# A minibinder at a glutamate-bearing helix of an M43 peptidase

A single glutamate stood out at the binding site of the target, a peptidase M43 pregnancy-associated plasma-A domain-containing protein from Agaricineae. Projecting from a helix, it met both the hydrophobic and the basic side chains of a 94-residue minibinder. All structures and effects described here came from computation, not experiment.

Target sequence: MQLRNLAVALLVAAPAALAQRACGTSISASQIKLAEADFQANKVSVSAAKAFAPIEVYFHVIQGGSTLALGNVPDSQIQAQIDVLNEDYSASGRTFVLKNITRTTNSNWFKSVGPSTSLQTTMKNTLRVGGAATLNIYSVGFQSGSGSGLLGYATFPSSYKSAPKDDGVVILYSSLPGGSTTNYNFGQTATHEVGHWAGLYHTFQGGCSGTGDSVSDTPPEASAASGCPTGRDTCSGGGVDPIHNYMDYSYDSCMTEFTAGQITRMNSQLATYRSI

Starting binder: SFAKRFKVLKKIKNPENLRALRKAVLKEVGLDPSELDDYTLKIMIKSFKRVYYQKHPNASMSEFIKSFIKFLKDLAKKGKFDEDEFYKELEKLQ

The predicted pose of the binder on its target:
Amino acid sequence: MQLRNLAVALLVAAPAALAQRACGTSISASQIKLAEADFQANKVSVSAAKAFAPIEVYFHVIQGGSTLALGNVPDSQIQAQIDVLNEDYSASGRTFVLKNITRTTNSNWFKSVGPSTSLQTTMKNTLRVGGAATLNIYSVGFQSGSGSGLLGYATFPSSYKSAPKDDGVVILYSSLPGGSTTNYNFGQTATHEVGHWAGLYHTFQGGCSGTGDSVSDTPPEASAASGCPTGRDTCSGGGVDPIHNYMDYSYDSCMTEFTAGQITRMNSQLATYRSI
Amino acid sequence: SFAKRFKVLKKIKNPENLRALRKAVLKEVGLDPSELDDYTLKIMIKSFKRVYYQKHPNASMSEFIKSFIKFLKDLAKKGKFDEDEFYKELEKLQ
């Protein structure tokens, strides 16, 4: 005789749907100029036919307590995130393998880690594994401080040498596949932030003028897209806005591609700065 | 499962498969060729796959395609068939 588990679903209030993707990754026009000059001077080109070893991933769960609502995501959701990265990066020839999961209960890190905080520096110094080739992903709560309301942020390959322990990707725990952050819960937050880790800028970088995102086949875009605004065209010339590109701010369901130019750039960036 | 939804991506990566699927979709849904090109179909399939397989993780390729065509048929019956209406209706499934 089986006792019915009344799983009283403790209705944890789902986070309100965000009006737009909120990425904490930024880089000034002057910093882009310096980074691009360095890239052009040191650039390693990668043939389209090159086979790559899998990128090793260390996933660090930061939790405020033992429940899912406090960031204790199950191993199955983490593996589902790796599966999403392997789907979304398949055109690049890059693959990802989960090497380990760490779990840290720290309420301050869960709530208050964010860009440029001493908390993220302490978290990353404590947990980061490997060298330039190793992808470290941290899942956090983004509930207060400079990280409040973010979906994620990341570091660029050109920053690894000067700040190796800072290198990695930080994401909202509820943005994992099947998570509770409506419109941003199919796993494309990690895809977007890993795009930065691989050397891509936002599609709207530089607006309608200048060098843009340093990729010639991404149409120029005056500002970030939100939702899935088909037909949006914010710049004269260059075609419609790239709202389906992983490096825009569209909903997860709307983002479906990297361009060939982005793939060329990320493979050269990874070869140049991460030796992969 | 990952393996099942990855088959969808592999299928549409091949231009001949995508072109054959577009031809079938145009016929089954009753669309004019100008209403759906290859690129838009590929984007729609990737977006629908994401939503569909979260709810039906073990669906076969046949079940997926049948459901996708039904979704497009229902969309076409509402009047104007376009990408905007596709994403509005897709949001309701999430």

That glutamate, E87, faced the binder's first helix and formed salt bridges with binder R5 and K49. The binder's third helix reached target D88, F186 and the loop from D252 to E257, while its fifth lay against target C228, T230, H244 and Y251. Every mutation below was made in the binder, and each design was built on and compared with the running best, initially the starting sequence.

## 1. F6V and E91A

With F6V and E91A, the design ranked lower and was set aside. F6 in the first helix had rested against target E87, and E91 in the fifth against target Y251. Neither replacement held a steady contact, probably because both were shorter.

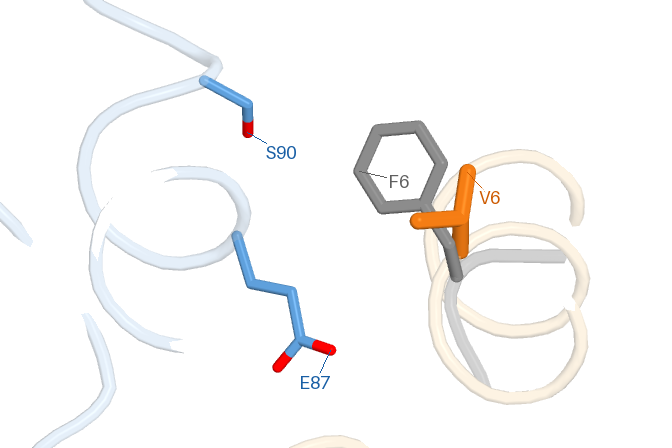
F6V beside target E87 and S90, with the old side chain gray, the new one orange and target residues blue. The close-ups each come from a single predicted structure, whose polar contacts are dashed; the discussion ignores those that don't recur across predictions.

## 2. I43L and V51L

The third-helix mutations I43L and V51L were predicted to diminish binding sharply and were dropped. The leucines still touched target H244 and F186, respectively. However, binder R50 lost its hydrogen bond to the target D252 backbone, and binder Q54 left F186, suggesting that a change in hydrophobic shape had disturbed the neighbors.

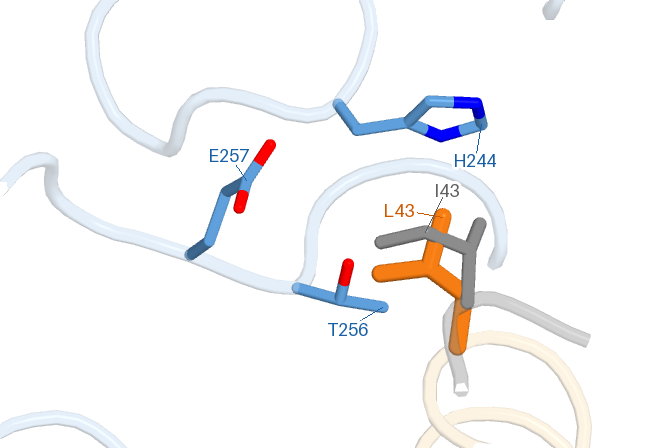
I43L with target H244, T256 and E257.

## 3. L9M and E91D

Combining L9M with E91D gave a poorer predicted binder, so the running best stood. Methionine preserved the contact with target E87, but the shorter aspartate scarcely reached target Y251. Binder F2 traded E87 for target A80 and V84, binder R5 packed less against E87, and binder R50 lost its hydrogen bond to target Q188.

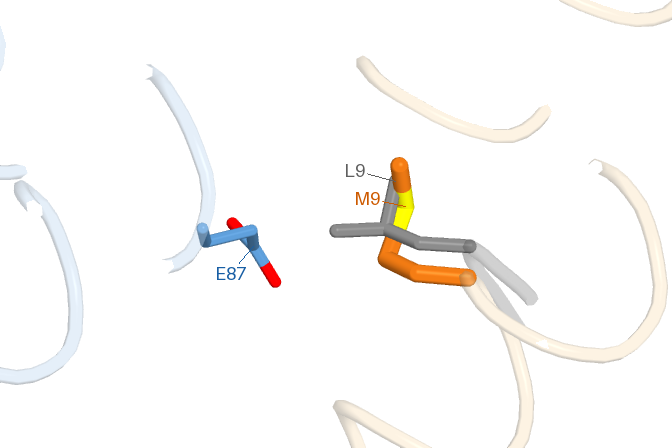
L9M next to target E87.

## 4. F2Y and D84A

F2Y and D84A left the ranking essentially unchanged and were not retained. Tyrosine added target A80 and V84 to the ring's contacts with D83 and E87. In the fifth helix, alanine gave up the aspartate's hydrogen bonds to target T230. A gain may have offset a loss, or both may have mattered little.

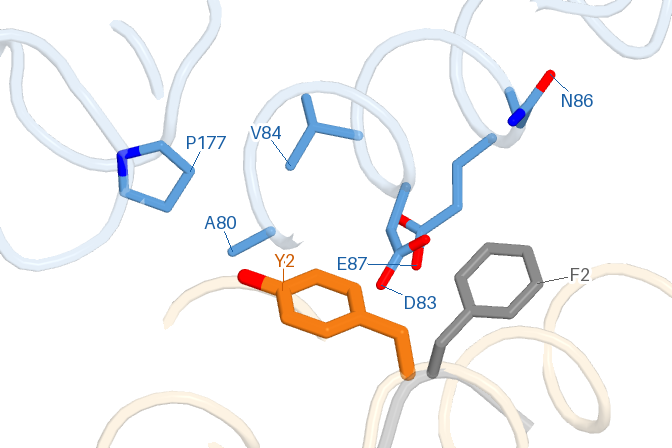
F2Y among target A80, D83, V84, N86, E87 and P177.

## 5. Q54R and Y87F

The design carrying Q54R and Y87F outperformed the start in silico and became the running best. Like glutamine, arginine bonded to the target N185 backbone and lay against F186. Binder F87, lacking the hydroxyl, kept target C228 and H244 but left T230. Elsewhere, binder Q94 gained a hydrogen bond to target S253, and binder R50 lost one to Q188. Added positive charge or a less polar ring may have suited the site, but the mutations were not tested separately.

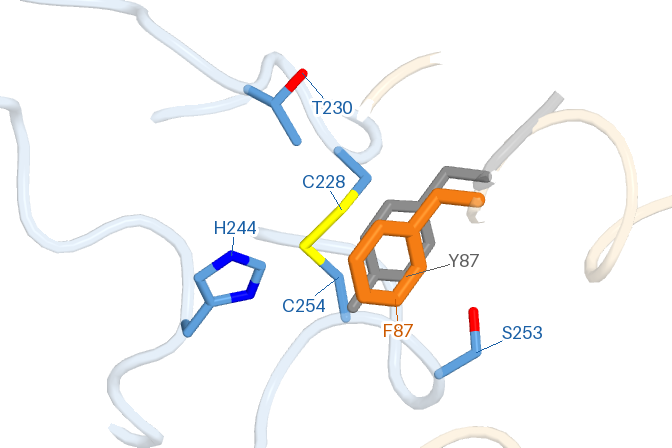
Y87F with target C228, T230, H244, S253 and C254.

## 6. Y39H and Q94I

Y39H with Q94I underperformed in silico and was discarded. In the third helix, the smaller histidine kept the hydrogen bond to target E257 without the tyrosine's packing. The terminal isoleucine still touched target F186, but its nonpolar side chain could not replace the glutamine's bond to S253. Binder F2 also lost contact with the target helix.

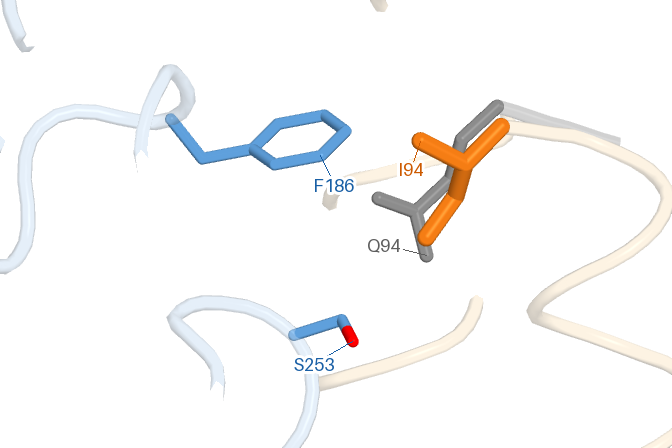
Q94I near target F186 and S253.

## 7. K49F and D84A

Pairing K49F with D84A made no clear difference to predicted binding, and neither was adopted. Phenylalanine removed a salt bridge to target E87 and found no steady partner, while alanine replaced hydrogen bonds to target T230 with packing. Binder R5 also lost its salt bridge. New contacts from binder F2 to target A80 and P177, and from binder F6 to D83, may have compensated.

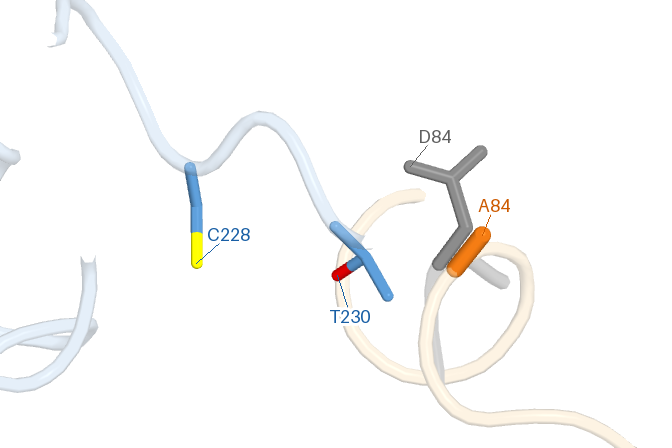
D84A beside target C228 and T230.

## 8. F6M and D84A

F6M and D84A together were predicted to boost binding, and both joined the running best. Whereas F6 had by now settled against target S90, the flexible methionine lay against E87. Alanine again packed against target T230, which gained a hydrogen bond from binder E83. Since D84A had appeared in two neutral designs, methionine was the likelier contributor, although no design isolated it.

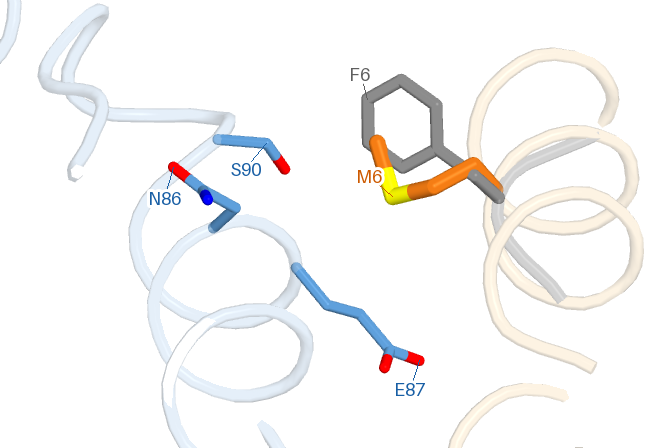
F6M with target N86, E87 and S90.

## 9. I43K and R50K

The design with I43K and R50K ranked lower and was not kept. K43 still met target H244, but brought a charge to a formerly hydrophobic contact. K50 retained the backbone hydrogen bonds to target D252 and M255 and added a bond to Q188, yet lacked the arginine's salt bridge to D88. Either mutation could have carried the cost.

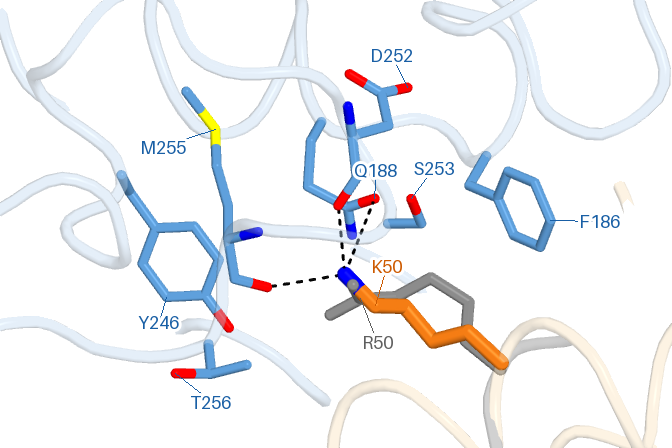
R50K among target F186, Q188, D252, S253 and M255.

## 10. M6L and V51A

M6L and V51A produced a poorer predicted binder, leaving the running best in place. The branched leucine only grazed target E87, while alanine remained against target F186. Binder K46 lost its bond to the target T256 backbone, and binder R50 exchanged its D88 salt bridge for other hydrogen bonds, perhaps because the third helix sat differently.

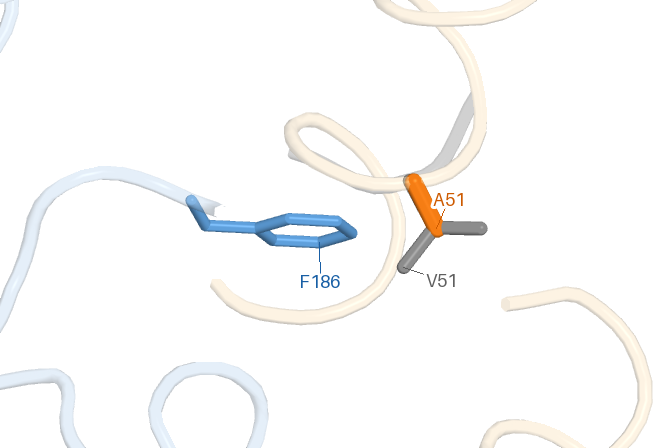
V51A next to target F186.

## 11. L9I and D74E

With L9I and D74E, the design ranked about level and was not carried forward. Isoleucine merely brushed target E87 and S90, where leucine had packed against E87. Position 74, in the fourth helix, had no steady target contact with either acid. Looser packing at position 9 thus seemed tolerable.

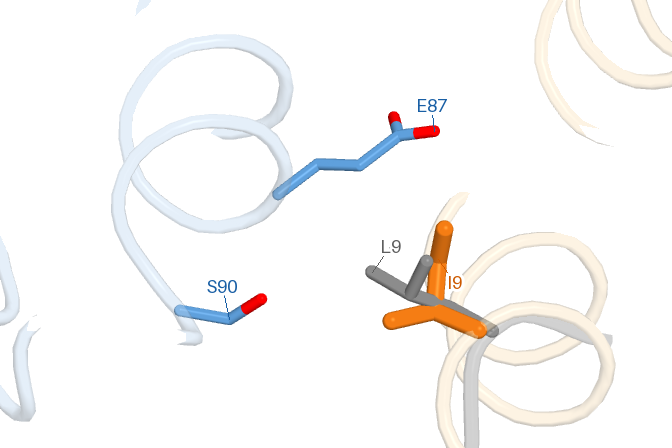
L9I beside target E87 and S90.

## 12. L9S and E83Y

L9S and E83Y underperformed by a wide margin in silico and were dropped. The small, polar serine lost contact with target E87. Binder E83 had hydrogen-bonded to target T230 and H244, whereas tyrosine lay against P177, G178 and F186 in a shifted binding pose. Binder R54 also lost its bond to the target N185 backbone. Removing contacts on two helices at once may have unseated the binder.

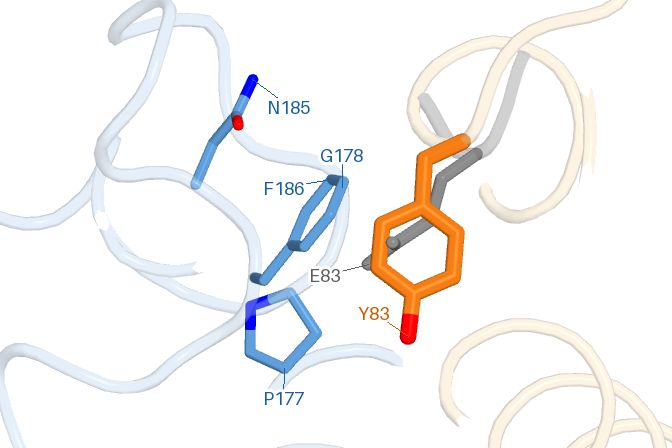
E83Y near target P177, G178, N185 and F186, with the old binder superimposed on the new pose.

## 13. F2Y and A84E

F2Y plus A84E performed much like the running best in silico and did not replace it. Tyrosine covered target D83, N86 and E87, as phenylalanine had. The new glutamate hardly touched target T230, and binder E83 lost its hydrogen bond there, apparently at little cost.

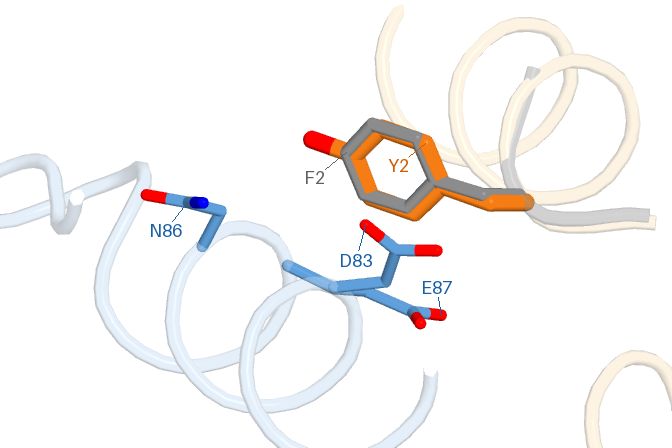
F2Y against target D83, N86 and E87.

## 14. K49L and R54K

K49L and R54K were predicted to diminish binding and were set aside. Neutral leucine gave up the salt bridge to target E87. K54 stayed against target F186 but lost the arginine's hydrogen bonds to the backbone and side chain of N185. Losing K49 had been tolerated in design 7, which pointed tentatively to arginine's broader hydrogen-bonding group as the greater loss.

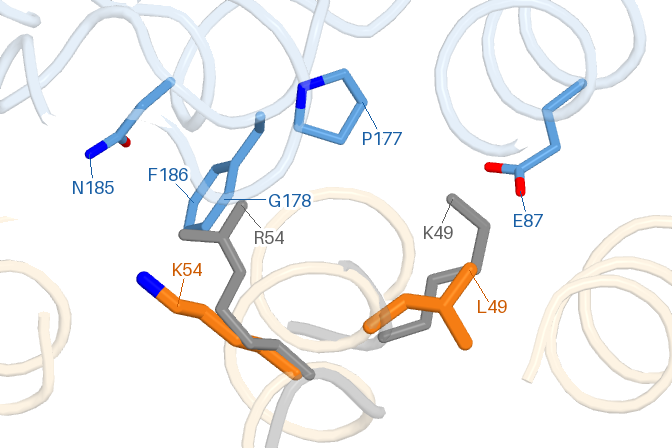
R54K and K49L with target E87, P177, G178, N185 and F186.

## 15. R5K and A84S

The design bearing R5K and A84S ranked far lower and was discarded. Despite keeping the charge, lysine reproduced neither the salt bridge nor the packing with target E87, and binder F2 also left that residue. Serine only skimmed target T230. Position 84 had accepted varied side chains, so the loss of arginine's reach and flat guanidinium group was the more plausible cause.

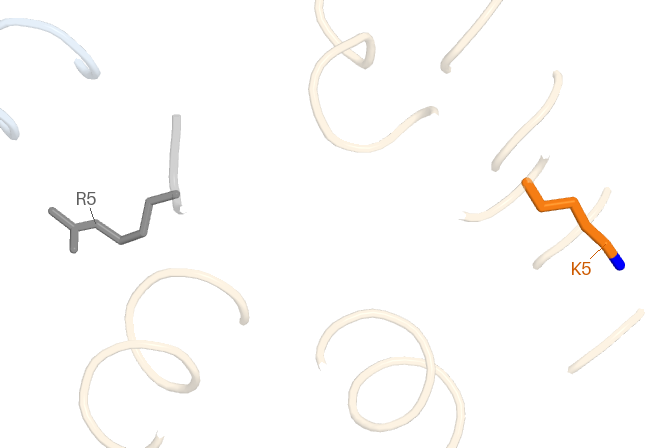
R5K with the old binder superimposed on the new pose and no target residue near enough to draw.

## 16. F2Y and L9I

F2Y with L9I left predicted binding about the same, and the running best stood. Tyrosine maintained the contacts with target D83, N86 and E87, and isoleucine this time packed against E87. Both mutations preserved the character of the side chain, which appeared to suffice.

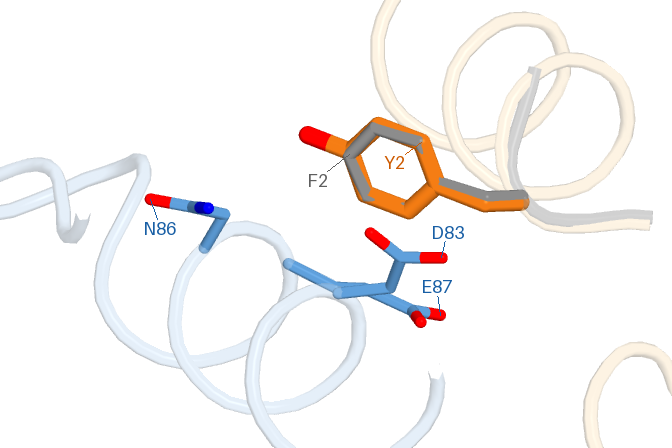
F2Y alongside target D83, N86 and E87.

## 17. F2Y and R50K

The combination of F2Y and R50K ranked on a par with the running best and was not adopted. The ring's contacts were unchanged. Lysine again lacked the salt bridge to target D88, but bonded to Q188 and the D252 and M255 backbones. This suggested that the bridge was dispensable, and that the decline in design 9 owed more to I43K or to that pairing.

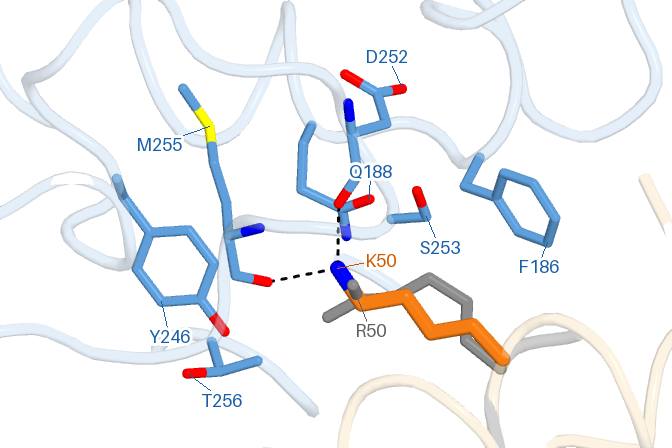
R50K with target F186, Q188, D252 and M255.

## What the target asks of a binder

Design 8 was the best overall. It carried F6M, Q54R, D84A and Y87F, ranked higher than the start and had a confidently predicted interface.

Final binder: SFAKRMKVLKKIKNPENLRALRKAVLKEVGLDPSELDDYTLKIMIKSFKRVYYRKHPNASMSEFIKSFIKFLKDLAKKGKFDEAEFFKELEKLQ

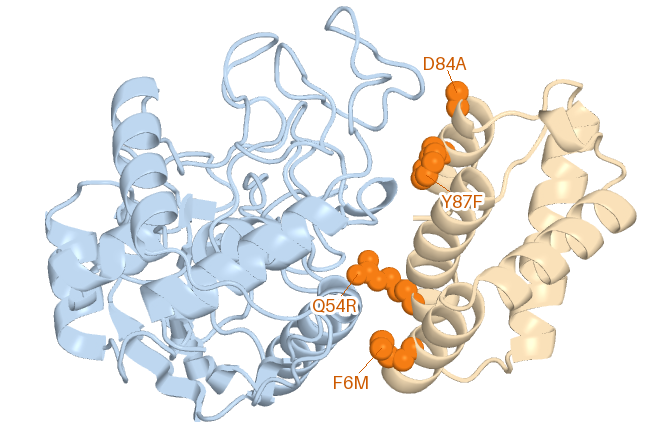
The final complex, with the target pale blue, the binder pale orange and side chains that differ from the start as orange spheres.

Around target E87, the predictions favored an aromatic ring at binder position 2, arginine at 5, methionine at 6 and leucine or isoleucine at 9. Along the target loops, they favored binder Y39 against E257, I43 against H244, V51 against F186 and R54 bonded to N185, with arginine or lysine at 50 donating hydrogen bonds to the backbone. Near the binder's C terminus, the preferred set was E83 bonded to target T230 and H244, F87 against C228 and H244, E91 reaching Y251 and Q94 bonded to S253. Binder position 84 was permissive.

Because mutations came in pairs, these individual preferences remain inferences. The predictions weighed most heavily against I43L with V51L, L9S with E83Y, and R5K with A84S. They generally disfavored side chains that no longer reached their partners, and showed that matching charge or hydrophobicity alone did not ensure a fit to this target.